# Tuning a minibinder against HypA

The target is the hydrogenase maturation factor HypA from Clostridium.

Target sequence: MHETAVICEVVDIVLKTAKDNFLEKITKVILHIGEFSCIQEDQLKFSYKIISKDTLLEGSDLIIEWVKPLAYCSHCNETFPVSFTHKECPICHKVSEKIVSGYDTYVYSIEGD

Starting minibinder, 89 residues: NIYIDLNNIKVRGDAPKYISPPLLSEIRRFLEGAGNDALLREFAKLFRMHPAGDKLTKKDFDPAFAKASPKDRAELAAIRDKMIAESRQ

The two are predicted to dock like this:
């Protein structure tokens, strides 16, 4: 995932939403970002600082809520938390074939006036 | 203040790549080291051109060079060349 590409899209989404709701200033943007996205928080926030300059977003807080990755075990019909180093189902101890969350980025909410 | 729930609008992240993570780190270190707000604002303009799909040219960086102190110009030139190269991938 490329931090600048993500932020360009985030800024586009937020600006359209702000205009559609007649906001003149944005104070806060909340993102939900999967831990497996490999997005570097510092680079994302730096990209946001640059791209938000001279927009309704300038000076706003970019808040990241990290989403823990989950896998699905088809053998046990169960979802379970995973990490980069531990992907075994806690019931059958097989390595999961399917990561069902933790890769994606979402715009969760904004605040403004 | 007004709170707006966007109901987790998914970011696709499939826009053209213009600035790779290693180059972004280099730019961040450079701009933080320069401590020059006018230069930072010129980079903001360049970043916005990049997502618009425009291929960068050397002359696009003329305003940044005008704002940069003499001590930073060699590093700015190296960053410029890397940004131009990535914009054409």
């Amino acid at each position: 995932m490329h931090e600048t590409a993500v932020i360009c899209e985030v800024v586009d989404i937020v600006l359209k939403t702000a205009k559609d709701n007649f906001l003149e200033k944005i104070t806060k943007v909340i993102l939900h970002i999967g831990e497996f996205s490999c997005i570097q928080e510092d680079q994302l926030k730096f990209s946001y600082k640059i791209i938000s300059k001279d927009t309704l977003l300038e000076g706003s807080d970019l808040i990241i809520e990290w989403v823990k990755p989950l896998a699905y075990c088809s053998h046990c019909n169960e979802t379970f938390p995973v990490s980069f180093t531990h992907k075994e189902c806690p019931i059958c101890h097989k390595v999961s074939e399917k990561i069902v969350s933790g890769y994606d980025t979402y715009v969760y909410s904004i605040e403004g006036d | 203040n007004i709170y707006i729930d966007l109901n987790n609008i998914k970011v696709r992240g499939d826009a053209p790549k213009y600035i790779s993570p290693p180059l972004l780190s280099e730019i961040r270190r450079f701009l933080e080291g320069a401590g020059n707000d006018a230069l930072l604002r010129e980079f903001a303009k360049l970043f916005r051109m990049h997502p618009a799909g425009d291929k960068l040219t050397k002359k696009d960086f003329d305003p940044a060079f005008a704002k940069a102190s003499p001590k930073d110009r060699a590093e700015l030139a190296a960053i410029r060349d890397k940004m131009i190269a990535e914009s054409r991938q």

Every structure and every change in binding below is computed, not measured.

## 1. D37Q

D37Q is predicted to make the binder hold the target less well. Asp37, in the binder's second helix, only grazes the target's Lys53, and the glutamine variant has no reliable bound structure. Removing a negative charge near a lysine could cost some attraction, but so faint a contact does not settle the cause. The starting sequence remains the working design.

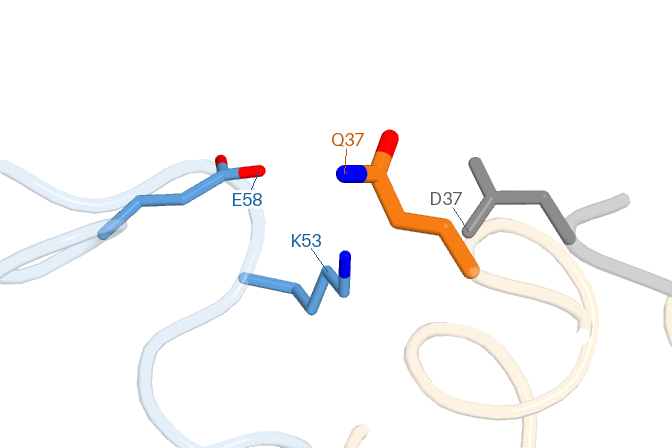
D37Q laid onto the earlier design's pose near target Lys53 and Glu58, with the old side chain gray, the new one orange and target residues blue. Throughout, dashed lines are the polar contacts of just the one model drawn; some don't hold up in repeat predictions, and the text doesn't count them.

## 2. R48F

Modelled binding deteriorates sharply after R48F. From the binder's second helix, Arg48 hydrogen-bonds to the backbone of target Lys53. A phenylalanine ring cannot donate that bond, which may contribute to the loss, although the variant cannot be placed on the target with confidence. Arg48 stays.

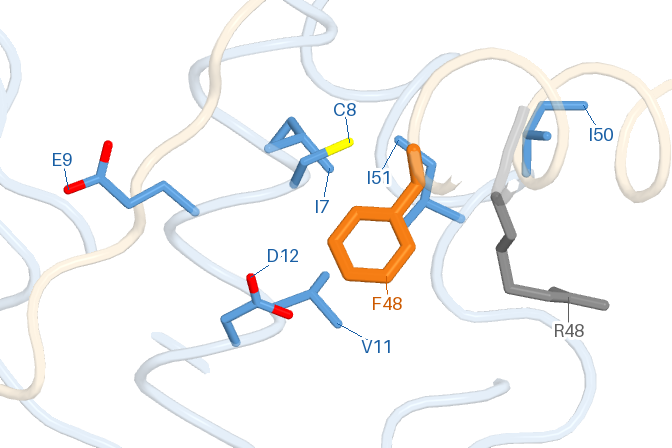
R48F laid onto the earlier design's pose, with target residues including Cys8, Asp12, Ile50 and Ile51.

## 3. Y18S

The Y18S variant's affinity is estimated to be higher than that of the working design. Tyr18, in a binder loop, has no consistent contact with the target. Serine hydrogen-bonds to target His2 and rests against both His2 and Ala5. Its hydroxyl sits close to the main chain, and probably suits a nearby partner that the long tyrosine cannot use.

The gain comes even though binder Arg28 loses a hydrogen bond to the backbone of target Asp42. Y18S joins the working design.

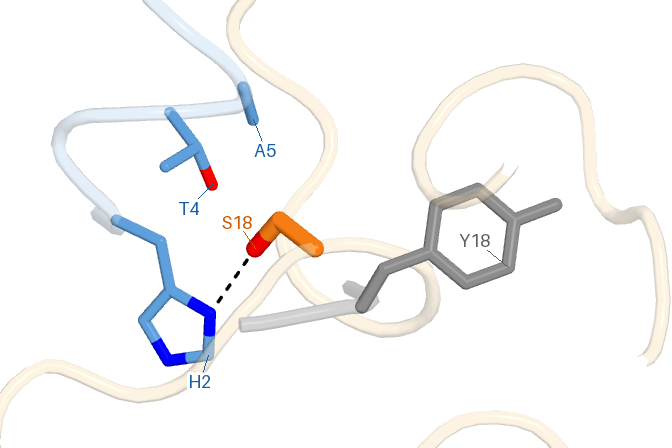
Y18S beside target His2, Thr4 and Ala5.

## 4. R28I

With R28I, predicted affinity goes down steeply. In the working design, Arg28 reaches from the first helix to form a salt bridge with target Asp42 and lie against target Phe46. Isoleucine is shorter and uncharged, so it cannot supply that pairing. This is a plausible cause, though the variant's bound arrangement is too uncertain to read contacts from. The replacement is dropped.

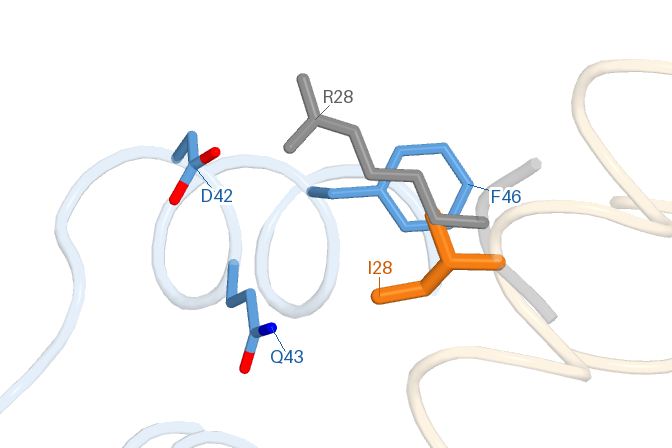
R28I with target Asp42, Gln43 and Phe46.

## 5. L40E

The L40E variant is predicted to be a far stronger binder than the working design. Leu40, in the second helix, leans on target Ile50 and Lys53. Glutamate keeps both contacts and adds a salt bridge to Lys53, while binder Phe47 comes into contact with target Phe46.

The likely advantage is a side chain that matches a mixed surface, with a carbon stem for packing and a polar tip for the lysine's amino group. L40E is carried forward.

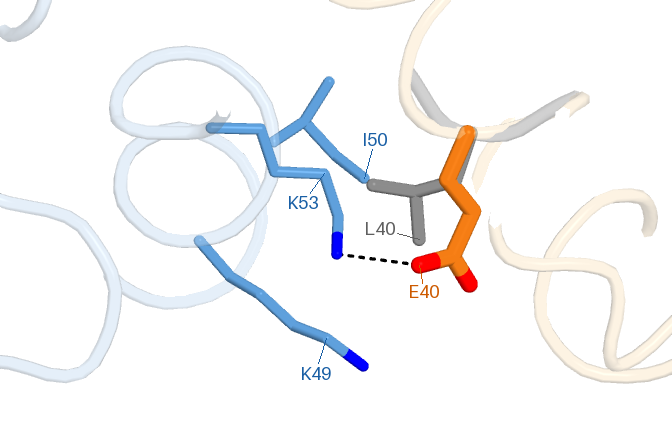
L40E alongside target Lys49, Ile50 and Lys53.

## 6. I4N and P51I

Computed affinity after I4N and P51I is essentially unchanged. Ile4, in the binder's strand, nestles among target Thr17, Asn21, Leu23 and Ile110 and pairs with the Ile110 backbone. Asparagine gives all this up for a contact with target Glu111, and neighboring binder residues lose contacts too.

In the second helix, Ile51 touches target Thr4 and Cys8 where proline touched Ala5 and Cys8. Gains elsewhere include a salt bridge from binder Glu40 to target Lys49. These changes may offset one another, but the pair does not reveal either replacement's own effect. Neither is kept.

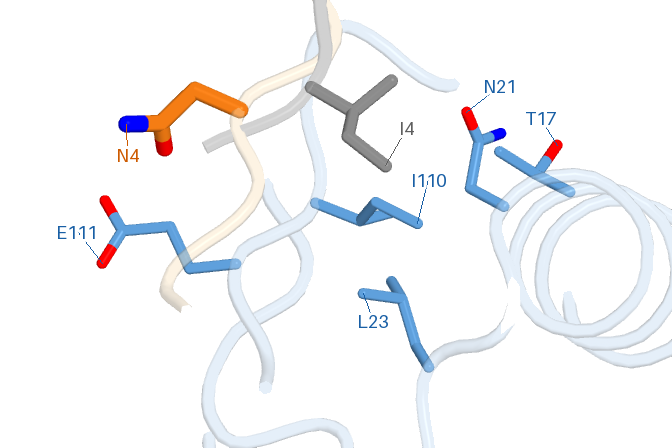
I4N among target Thr17, Asn21, Leu23, Ile110 and Glu111.

## 7. R12H and R28I

Together, R12H and R28I are expected to make the design bind much worse. Binder loop position 12 bonds to target Glu9 through its backbone, and histidine preserves that bond. Ile28 sits against target Gln43 and Phe46 but lacks arginine's salt bridge to Asp42, and binder Leu24 loses touch with Phe46.

Since R28I alone causes a large drop in variant 4, it is the likelier cause here. The working design takes neither replacement.

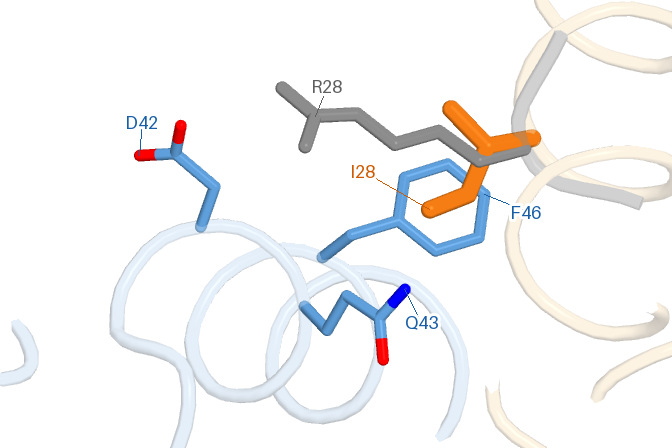
R28I in this double variant, with target Asp42, Gln43 and Phe46.

## 8. D14K

Predicted binding remains comparable after D14K. The binder's loop residue Asp14 lies near target Glu9, putting two negative charges close together. Reversing one might seem useful, but the lysine only brushes Glu9 and forms no salt bridge. The original repulsion probably costs little, and Asp14 stays.

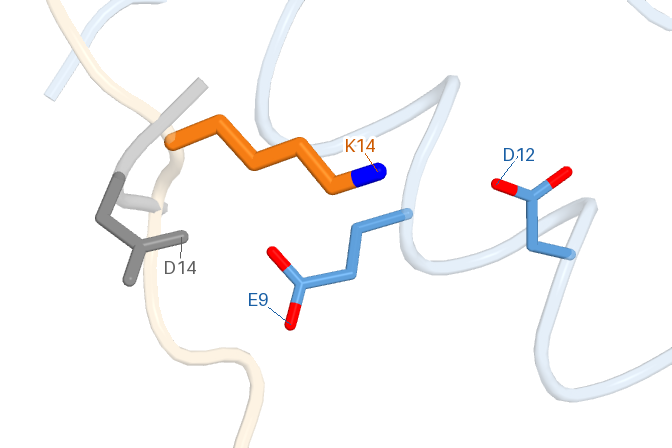
D14K near target Glu9 and Asp12.

## 9. S25H and R28F

With S25H and R28F, affinity is estimated to be far lower than that of the working design. Both lie in the binder's first helix. Ser25 hydrogen-bonds to target Gln43, which histidine hardly contacts. Phe28 meets target Phe46 and Ser47 but gives up the Asp42 salt bridge. Binder Ile19 also loses its hold on target Thr4.

An aromatic ring may be a poor substitute for arginine's charged tip, although S25H could share the blame. Both are discarded.

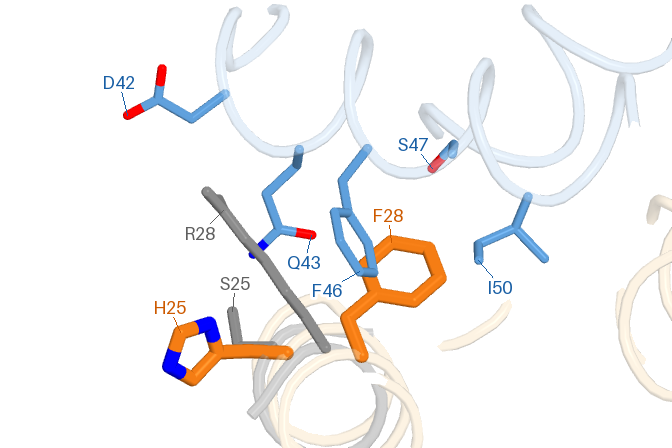
R28F and S25H with target Asp42, Gln43, Phe46, Ser47 and Ile50.

## 10. A15Y and P51A

Predicted affinity goes up with A15Y and P51A. Ala15, in the binder's loop, scarcely reaches target Ala5. Tyrosine stretches along the target helix over Ala5, Cys8, Glu9 and Asp12, and hydrogen-bonds to Asp12. Nearby, binder Asp14 and Ser18 gain hydrogen bonds as well. At binder position 51, alanine keeps proline's contact with target Cys8 and loses the one with Ala5.

Tyrosine's broad ring and polar hydroxyl offer a tempting explanation, but no variant separates the two replacements. They enter the working design together.

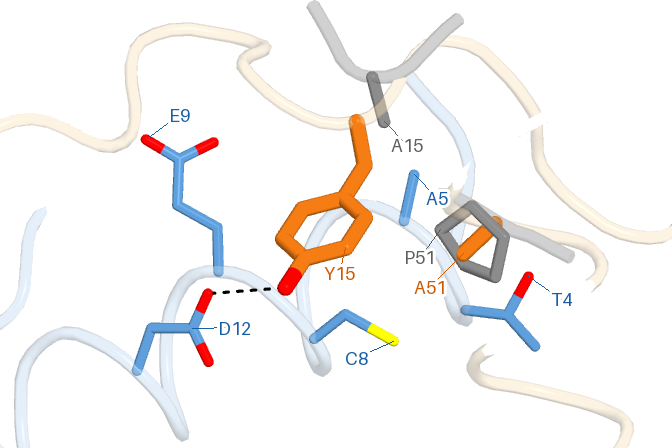
A15Y and P51A with target Thr4, Ala5, Cys8, Glu9 and Asp12.

## 11. V11L and D37L

The variant with V11L and D37L is much like the working design in modelled binding. In the binder's loop, Leu11 keeps valine's backbone bond to target Thr105, leaves Met1, and adds contacts with Val6, Val10, Ile13 and Tyr106. Binder Asp37 by now forms a salt bridge with target Lys53, whereas leucine only skims that lysine.

Extra packing may balance the lost bridge, or both changes may matter little. Neither is carried forward.

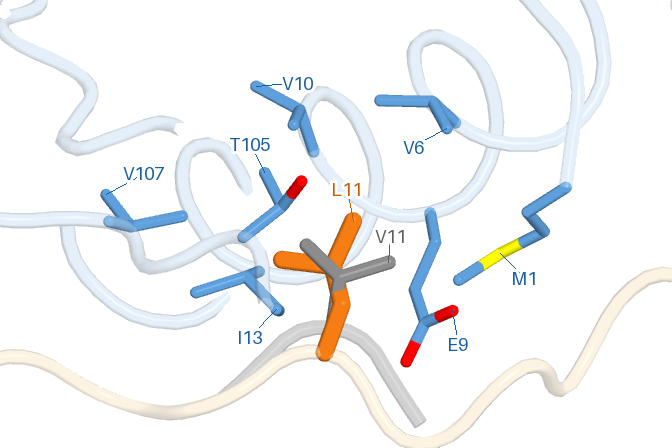
V11L among target residues including Met1, Val6, Val10, Ile13 and Thr105.

## 12. Y3I

Expected affinity after Y3I is about the same. On the binder's strand, Tyr3 lies across target Ser109 and Glu111, while isoleucine touches only Glu111. The aromatic ring and its Ser109 contact appear dispensable, perhaps because isoleucine is also comfortable in a strand. The working design keeps Tyr3.

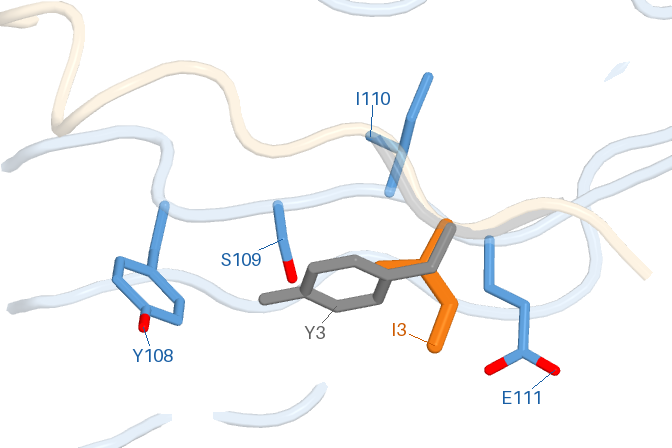
Y3I beside target Tyr108, Ser109, Ile110 and Glu111.

## 13. E40Q

E40Q makes no appreciable difference to predicted binding. Binder Glu40 now forms salt bridges with target Lys49 and Lys53. Glutamine trades them for a hydrogen bond to Lys53 and retains the packing against Ile50 and Lys53.

This refines the lesson of variant 5. Because a neutral amide does about as well, the advantage over leucine probably comes from a polar tip that can bond to lysine, with or without a full charge. Glu40 stays.

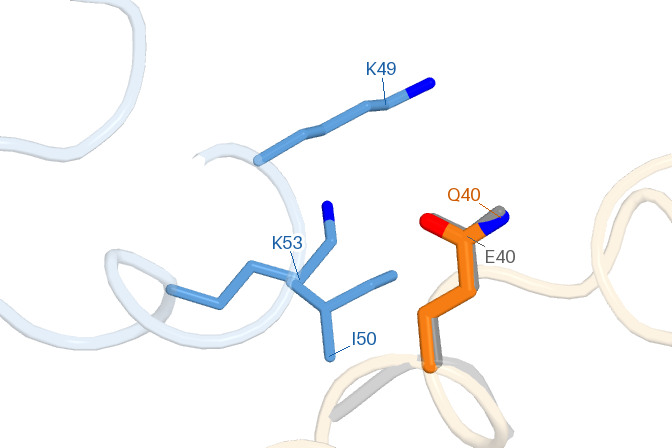
E40Q with target Lys49, Ile50 and Lys53.

## 14. A44G

Computed binding holds roughly steady after A44G. Ala44, in the binder's second helix, sets its methyl group against target Ile50. Glycine has only glancing contact with Ile50 and Ile51, while binder Phe47 picks up target Thr4. The methyl seems to contribute little, and the replacement is not adopted.

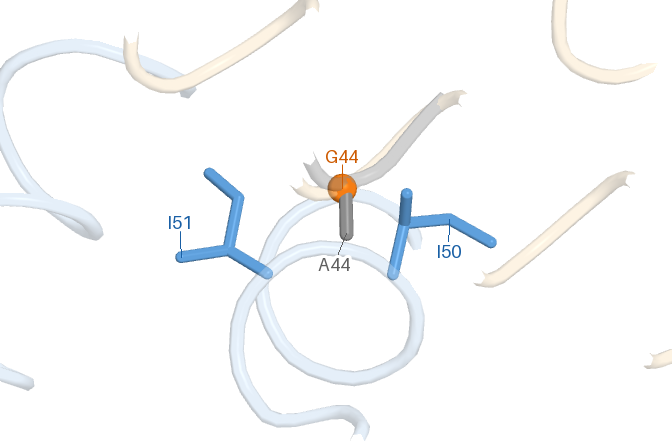
A44G opposite target Ile50 and Ile51.

## 15. N1T

The N1T variant's estimated affinity is close to that of the working design. At the binder's N-terminus, Asn1 has only faint contacts with target Thr27, Glu111, Gly112 and Asp113. Thr1 makes a backbone hydrogen bond to Asp113. Chain ends are often mobile and exposed to water, which may be why the bond brings no clear benefit. Asn1 is retained.

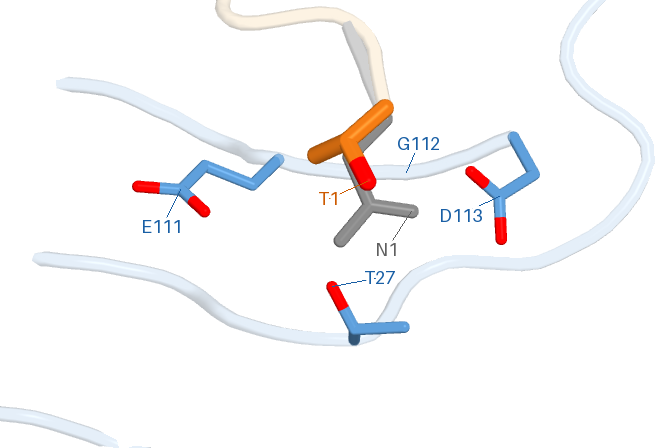
N1T near target Thr27, Glu111, Gly112 and Asp113.

## 16. A44M

Predicted affinity stays flat with A44M. Methionine keeps alanine's contact with target Ile50 and extends to Ile51 and Asp54, but binder Arg48 stops packing against Ile51. One contact may simply stand in for another. With glycine, alanine and methionine all performing alike, position 44 looks tolerant of size. Alanine remains.

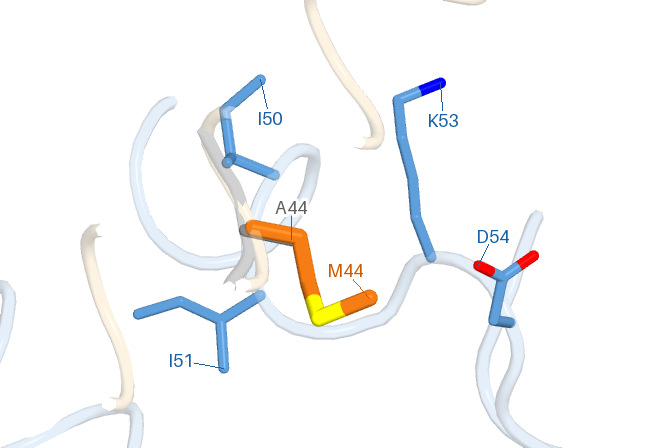
A44M with target Ile50, Ile51, Lys53 and Asp54.

## 17. N7D

The N7D variant is expected to bind about as well as the working design. The binder's loop residue Asn7 only grazes target Tyr108, and the similarly shaped aspartate does the same. The added charge apparently has no close partner to attract or repel, and the working design is unchanged.

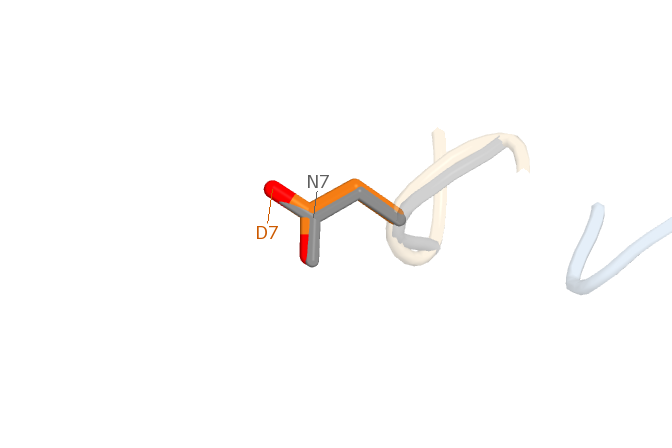
N7D, with no target residue close enough to be drawn.

## 18. N7S and D14L

Modelled affinity after N7S and D14L is effectively unchanged. In the binder's loop, Ser7 is as marginal to target Tyr108 as asparagine is. Leu14 keeps aspartate's backbone hydrogen bond and packing with target Glu9 while removing the like-charge pairing. As in variant 8, relieving that repulsion brings no evident gain. Neither replacement is kept.

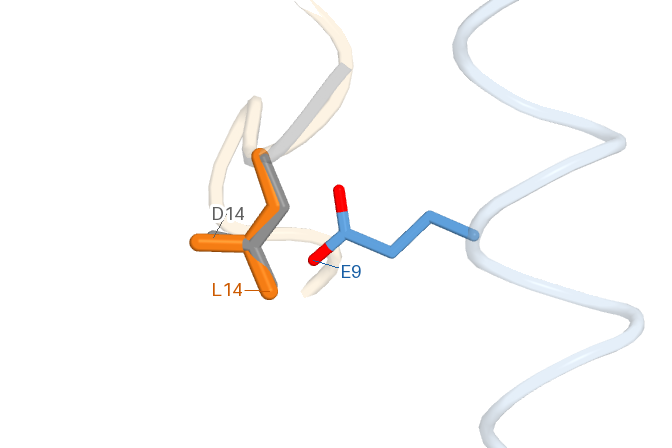
D14L beside target Glu9.

## What HypA wants from a binder

The best design overall carries Y18S, L40E, A15Y and P51A, and is predicted to bind far better than the start, with a confidently modelled interface.

Final sequence: NIYIDLNNIKVRGDYPKSISPPLLSEIRRFLEGAGNDALEREFAKLFRMHAAGDKLTKKDFDPAFAKASPKDRAELAAIRDKMIAESRQ

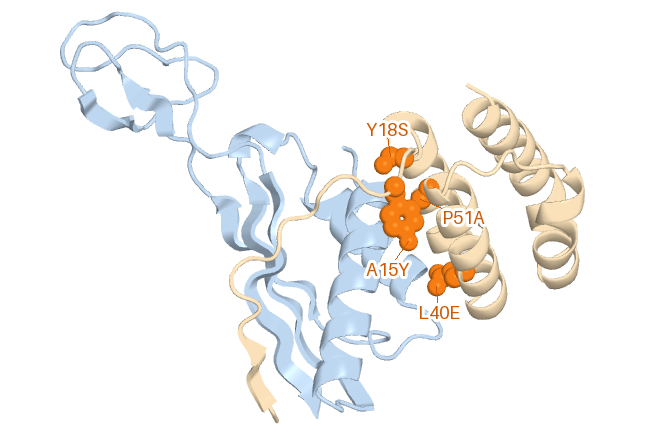
The whole final complex, with the target pale blue, the binder pale orange and side chains that differ from the start shown as orange spheres.

The predictions favor a binder whose first residues pair, backbone to backbone, with the target's C-terminal strand. Binder Ile2, Ile4, Leu6, Ile9 and Val11 provide those bonds along with hydrophobic packing, and Lys10 forms a salt bridge with target Asp104.

Further along the binder's loop, they favor a small hydrogen-bonding side chain at position 18, next to target His2. They also favor tyrosine at 15, lying along the target's first helix, in combination with alanine at 51.

On the binder's helices, Leu24, Ile27, Leu31 and Phe47 cover the hydrophobic patch of target Phe46, Ile50 and Ile51, with polar residues around the rim. Position 40 does best with glutamate or glutamine facing target Lys53, and Arg41 pairs with target Asp54 and Glu58. Arginine is preferred at 48, where it bonds to the target backbone, and at 28. In the final model Arg28 retains only its Phe46 contact, so its earlier salt bridge may not fully explain that preference.

The replacements to avoid are the hydrophobic ones tried at those two positions, since every variant carrying one shows a large predicted loss. Keeping Ser25 and Asp37 is prudent, though the evidence is less clear. The changes tried at binder positions 1, 3, 7, 14 and 44 leave predicted binding about level, even when they add a contact or remove a repulsion.